Q: The target is an N-acetyltransferase from Bacillota, possibly a single domain of it: MVLVTNTVISADPVSLEKELIEIYQRAYVSMPAYAYTERSEIEHYLKWLRRRAGEGFLLARVESQAVGFIAVDDHWKTWYGENVGAVHELVVDPRYQGRGIGRQLLRKGIQFLQDRGVRRIELWVGERNDKAHKFYRSEGFVDAGKWGKWVRMLKELW

The starting design is a 63-residue minibinder: EYLEELDEEQLEIVVDQMRDFLEDFDLDGEDDEAALRMVMKPFSKQNLSPEQIQKAWERYKSQ

A model of the two together, with the target as the first chain:
Amino acid sequence: MVLVTNTVISADPVSLEKELIEIYQRAYVSMPAYAYTERSEIEHYLKWLRRRAGEGFLLARVESQAVGFIAVDDHWKTWYGENVGAVHELVVDPRYQGRGIGRQLLRKGIQFLQDRGVRRIELWVGERNDKAHKFYRSEGFVDAGKWGKWVRMLKELW
Amino acid sequence: EYLEELDEEQLEIVVDQMRDFLEDFDLDGEDDEAALRMVMKPFSKQNLSPEQIQKAWERYKSQ
């Protein structure tokens, strides 16, 4: 049995805006404290993600259907002055979870960052998002602090 | 636990990030409250307290 998984860099991000908003909303329906909930806020957030990520904005499709995305940023400067790679967002449509799509998106995003010379990747996961936390640990991220409702995680690259 | 007060260089980095995040955000008088609400989420992710975020917002809004 062959699992159909794919990742495609979007050639026309404007035409996918509605689908990406809906994926984002569905992914966070059970954890609204960690996400924007208003459509206009999500629209702005997605525009910012695309601008920050550029070629690091990767889309997953199954039979032409957008099912997930990741935004990685190879030139993020933390407020304390450190230059890192960032995973700003990684979402998979809940209707397509359990197929390894999130893992494929993350590994493609990490490869993009590594190819750009990034040596350290930072991300923040909601403190009550145990599934995401375990997922990132399984991909080599380690806890690097907890602040408010967020856990900082880091991955060193070689 | 939140970090202590930002020094001037750190504050300028946060203000620059805030300007970048709000680029092309449709701002008018009512949108200031919306813009502030928008920045509270991502900057709280970066270990900034509401007070630090508010201070950066006020710097961003000043001329």

Where do they meet?

A: The target's site includes helical residues such as E41, H44, W48, R51 and R52, strand residues such as W76, K77, H88, E89, W124, W147 and W150, and loop residues such as A35, Y36 and W79. All structures and binding effects here are predicted by computation, not measured.

Q: Binder L6, in a loop, rests against target W79. What would you expect L6K to do to binding strength?

A: It is predicted to weaken it. Lysine finds no steady partner, although binder N47 gains contact with target W79 and binder L48 a backbone hydrogen bond to target W147. A charged side chain probably suits the tryptophan's surroundings less well than leucine. The start remains the best design so far.

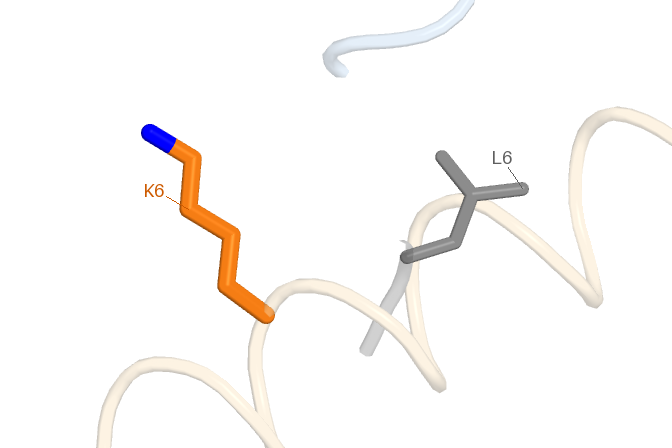
L6K with the old binder overlaid on the new pose, the old side chain gray and the new orange; target residues are blue in close-ups, but none is near enough here. These views use one predicted model apiece and draw its polar contacts as dashes; only those that persist from model to model count as bonds in the text.

Q: Binder I13, in the first helix, also touches target W79. Does I13V give the target a stronger partner?

A: No, an equivalent one in the prediction, so it is not kept. Valine still reaches target W79 and also meets K77. A slightly smaller hydrophobic side chain seems sufficient.

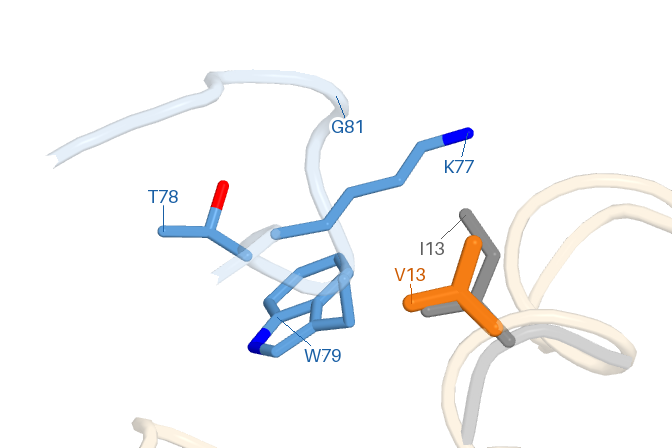
I13V with target K77, T78, W79 and G81.

Q: Binder M38, in the second helix, lies against target Y36, E41 and H44, and makes a backbone hydrogen bond to Y36. Predict the consequence of M38L for target engagement.

A: No real change is predicted, and methionine stays. Leucine keeps all those contacts, probably because it offers similar nonpolar bulk. Elsewhere, binder D24 gains contact with target K47.

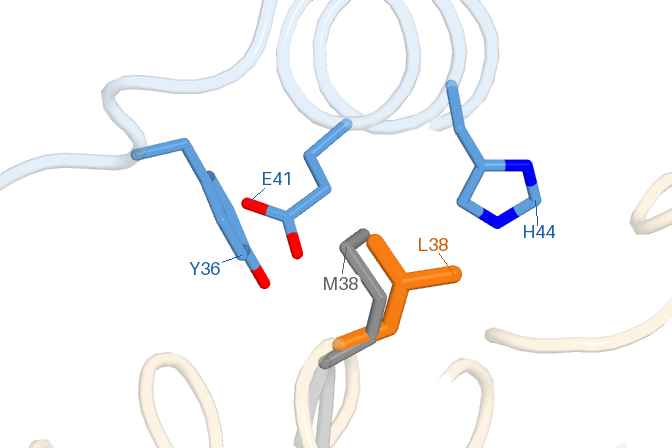
M38L with target Y36, E41 and H44.

Q: Neighbouring binder R37 only grazes target E41. How should R37I affect binding?

A: Predicted binding is far weaker, so the edit is dropped. Isoleucine has no steady target contact. Losing so slight a touch hardly explains the result, but arginine may supply a useful charge near the glutamate or support the binder's own fold.

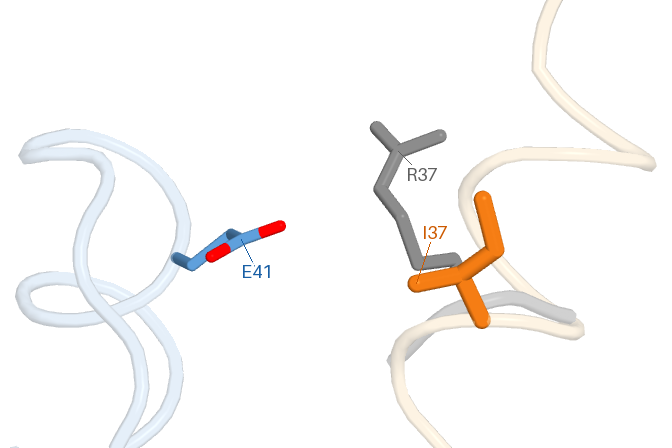
R37I with target E41.

Q: Binder D20, in the first helix, forms salt bridges with target R51 and R52, a hydrogen bond to W48 and a backbone hydrogen bond to R51. Does D20E make a stronger partner?

A: No, a comparable one is predicted, and aspartate stays. Glutamate lies against target R52, keeping that salt bridge and the backbone bond, but loses the R51 salt bridge and the W48 bond. Binder N47 gains a hydrogen bond to target W79, while binder K41 loses its bond to target A35. Either acid appears to suit these arginines.

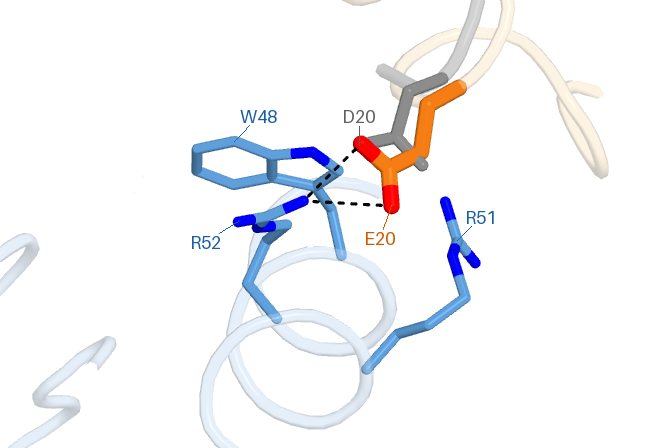
D20E with target W48, R51 and R52.

Q: Binder E23, in a loop, leans on target R51 and forms a salt bridge with it. What follows for engagement from E23V?

A: Predicted engagement is about the same, so the edit is left out. Valine only brushes target R51, which suggests the salt bridge contributes little.

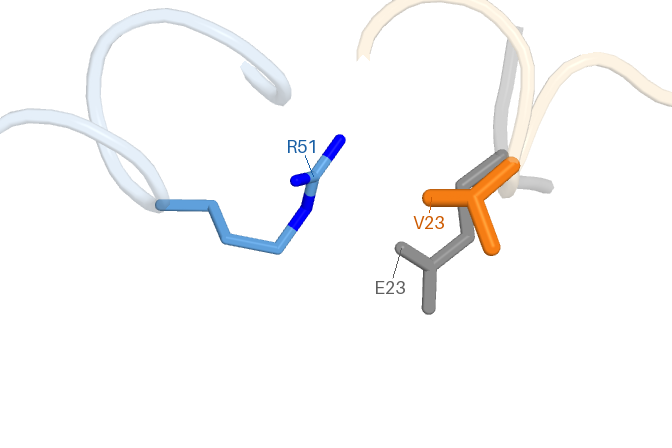
E23V with target R51.

Q: What would you expect from E23Q, which replaces that same partner of target R51 with an amide?

A: Essentially no effect on predicted binding, and it is not kept. Glutamine preserves the contact with target R51 without the salt bridge, so the charge again looks dispensable.

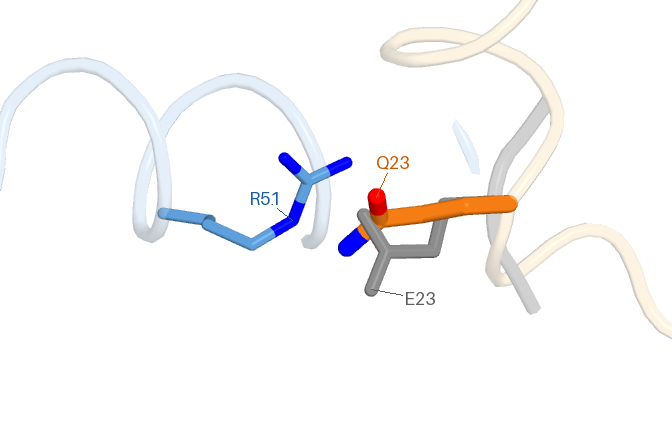
E23Q with target R51.

Q: Binder F25, in the same loop, sits against target H44. Is the F25Q design a stronger partner?

A: No, it is predicted to be weaker, and phenylalanine stays. Glutamine still touches target H44 and even hydrogen-bonds to it. That bond apparently cannot replace a broad aromatic surface.

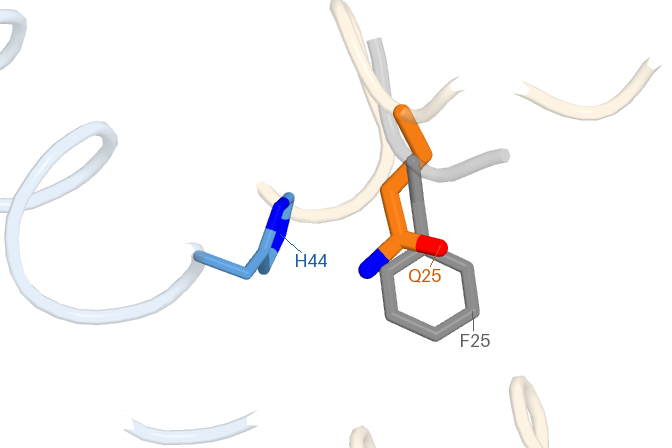
F25Q with target H44.

Q: E23K reverses the charge of the binder glutamate paired with target R51. Predict its consequence for engagement.

A: Little change is predicted, and it is not adopted. Lysine lies against target R51 despite their like charges. Flexible side chains in water may soften the repulsion.

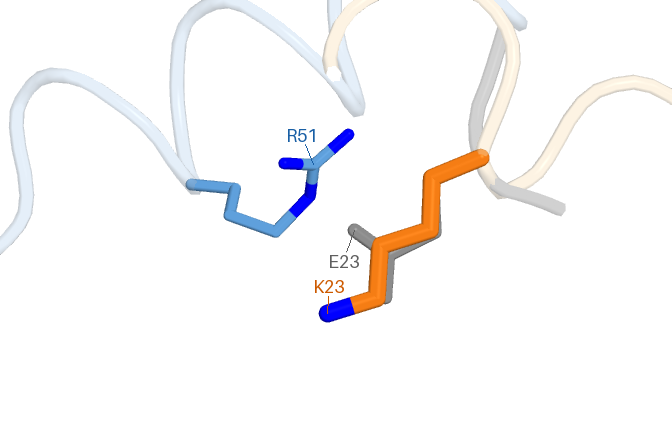
E23K with target R51.

Q: Binder F21, in the first helix, nestles against target H44 and W48, with a backbone hydrogen bond to H44. What should F21Y do to binding?

A: It is predicted to weaken it greatly, so phenylalanine stays. Tyrosine makes the same contacts, so these do not explain the loss. Its hydroxyl may be crowded, or shielded from water without a bonding partner.

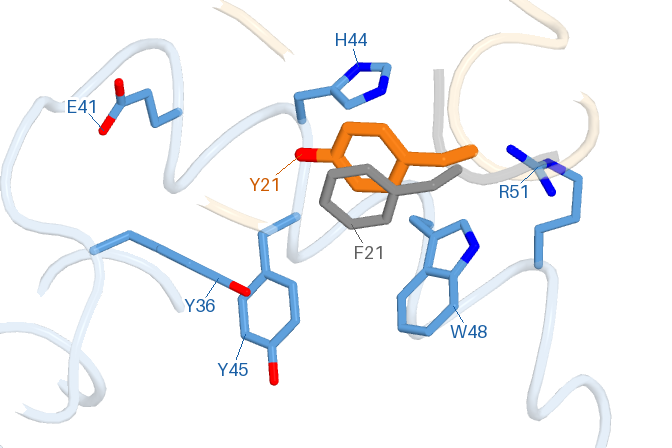
F21Y with target Y36, E41, H44, Y45, W48 and R51.

Q: Back to binder R37 and its light touch on target E41. Does R37Y beat the best design so far?

A: No, the prediction is a weaker partner, though the loss is smaller than with isoleucine, and arginine stays. Tyrosine makes fuller contact with target E41, so contact alone seems insufficient. Both replacements remove a positive charge, which may be what matters.

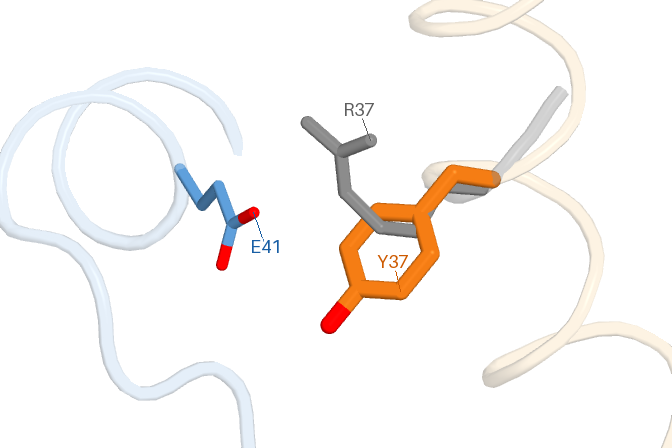
R37Y with target E41.

Q: E23D shortens the binder acid that pairs with target R51. What happens to engagement?

A: It is predicted to stay about level, and glutamate remains. Aspartate only skims target H44 and R51, without a salt bridge. Acidic, basic, polar and hydrophobic replacements all fare alike here.

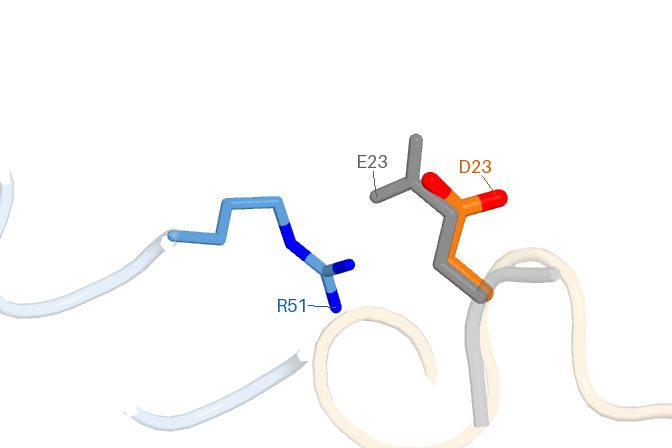
E23D with target R51.

Q: Binder L22, in the first helix, has only a glancing contact with target H44. What effect would you expect from L22Y?

A: Much weaker predicted binding, so it is discarded. Tyrosine touches target H44 just as lightly, but binder V14 loses contact with target W79, and binder M38 no longer rests against target Y36. The larger ring may disturb how the binder's helices fit together.

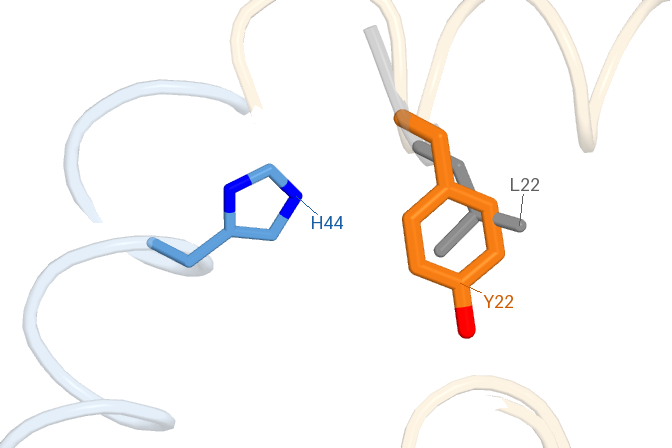
L22Y with target H44.

Q: Binder N47, in the loop after the second helix, contacts target W147. Does N47G give the target a stronger partner?

A: Yes, a stronger one is predicted, and it becomes the best design so far. Glycine itself only grazes target W124 and W147. However, binder K45 gains a salt bridge with target E89 and a hydrogen bond to the backbone of target H88. Binder K41 loses its bond to target A35 and approaches the like charge of target K149. Glycine's small size and backbone freedom may let K45 settle into a better position.

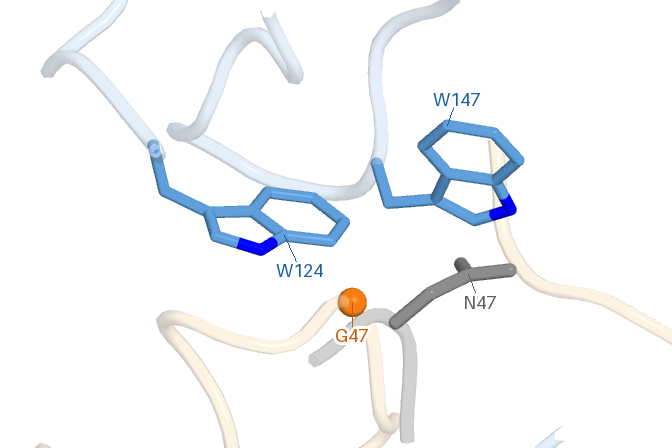
N47G with target W124 and W147.

Q: With G47 in place, binder M38 still meets target Y36, E41 and H44. Predict the consequence of M38L now.

A: Again, no change in engagement is predicted, and methionine stays. Leucine reproduces the contacts, including the backbone bond to target Y36, so the two seem interchangeable in both settings.

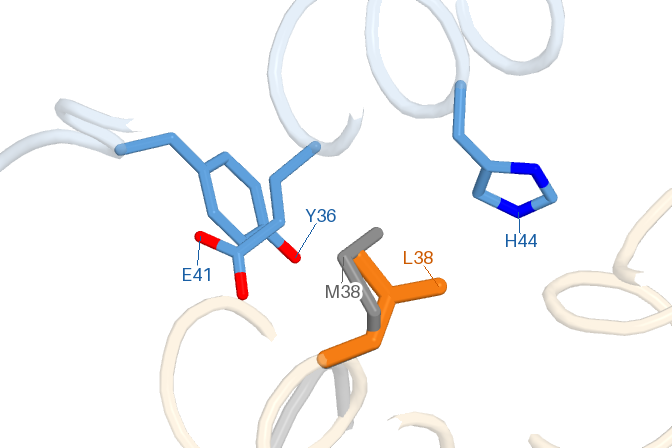
M38L with target Y36, E41 and H44.

Q: Binder P42, in the second helix, makes only faint contact with target Y36. What should P42H do to binding strength?

A: It is predicted to strengthen it, and the design with G47 and H42 becomes the best so far. Histidine rests against target W48. Binder K41 regains its hydrogen bond to the backbone of target A35, though it loses its other contact with that residue, and no longer sits close to target K149. The new ring contact may help, as may removing a proline, which lacks the backbone NH that helices use for hydrogen bonding.

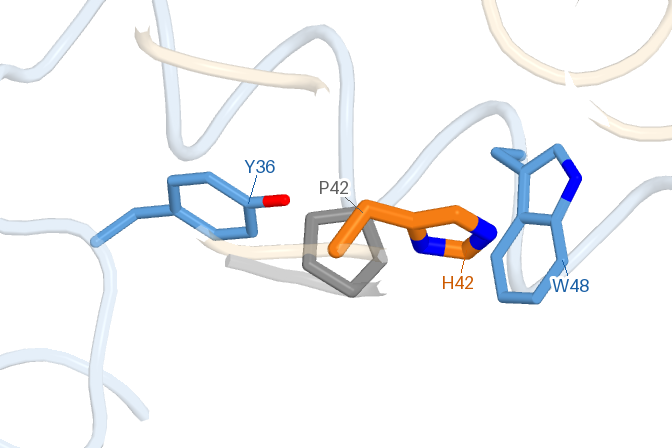
P42H with target Y36 and W48.

Q: Binder E1, at the start of the chain, has no lasting contact with the target. Does E1Q make a stronger partner?

A: No, an equivalent one is predicted, so it is not kept. Glutamine makes a backbone hydrogen bond to target W147, but a bond at a potentially mobile chain end may be worth little.

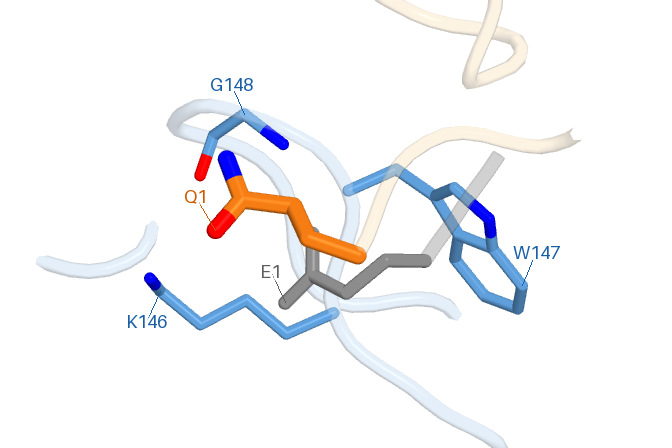
E1Q with target K146, W147 and G148.

Q: Binder Q17, in the first helix, touches target W76 and hydrogen-bonds to the backbone of target K77. How does Q17N affect engagement?

A: Predicted engagement hardly changes, and glutamine stays. Asparagine keeps the bond to target K77 but loses W76, while binder E1 gains a backbone bond to target W147. The shorter amide seems adequate.

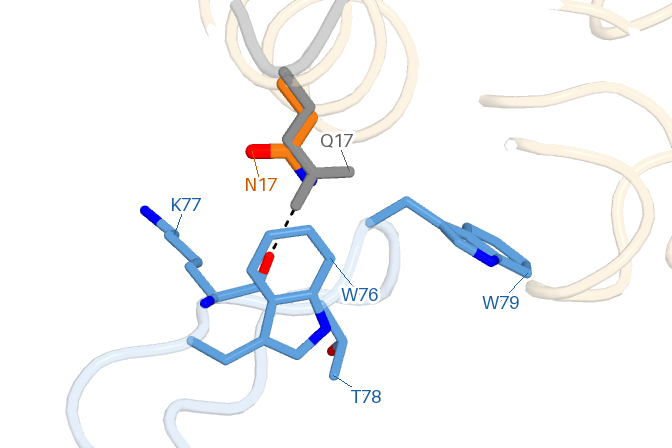
Q17N with target W76, K77, T78 and W79.

Q: Which design is best overall?

A: The one carrying N47G and P42H, which has a confidently modelled interface and is predicted to bind far better than the start: EYLEELDEEQLEIVVDQMRDFLEDFDLDGEDDEAALRMVMKHFSKQGLSPEQIQKAWERYKSQ

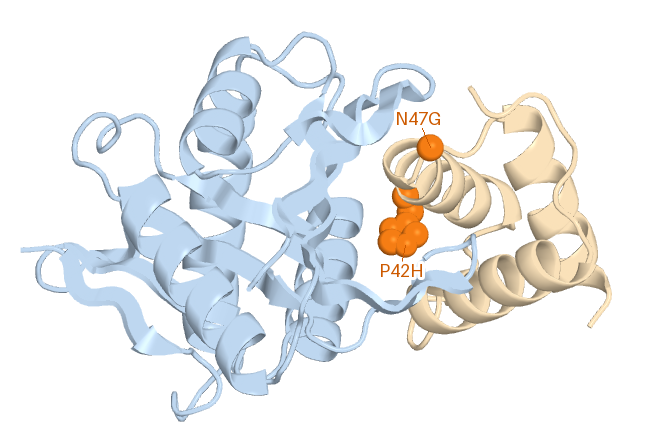
The final complex, with the target pale blue, the binder pale orange and the side chains changed from the start as orange spheres.

Q: What does this target want from a binder?

A: The predictions favor nonpolar cover for its aromatic residues. Binder L6, I13, V14 and L48 gather around target W79, with valine acceptable at 13. Phenylalanines at binder 21 and 25 meet target H44, while binder F21 and H42 meet target W48. Methionine or leucine at binder 38 covers target Y36.

Polar contacts complete the modelled interface: an acid at binder 20 beside target R51 and R52, an amide at binder 17 for the backbone of target K77, and binder K45 reaching past target W124 and W150 to E89. Glycine at binder 47 appears to enable that last pairing, although K45 itself is never varied.

Binder 23 tolerates every replacement tried. The predictions argue against lysine at binder 6, tyrosine at 21 or 22, and glutamine at 25, and they favor keeping arginine at 37 over isoleucine or tyrosine, even though it hardly meets the target.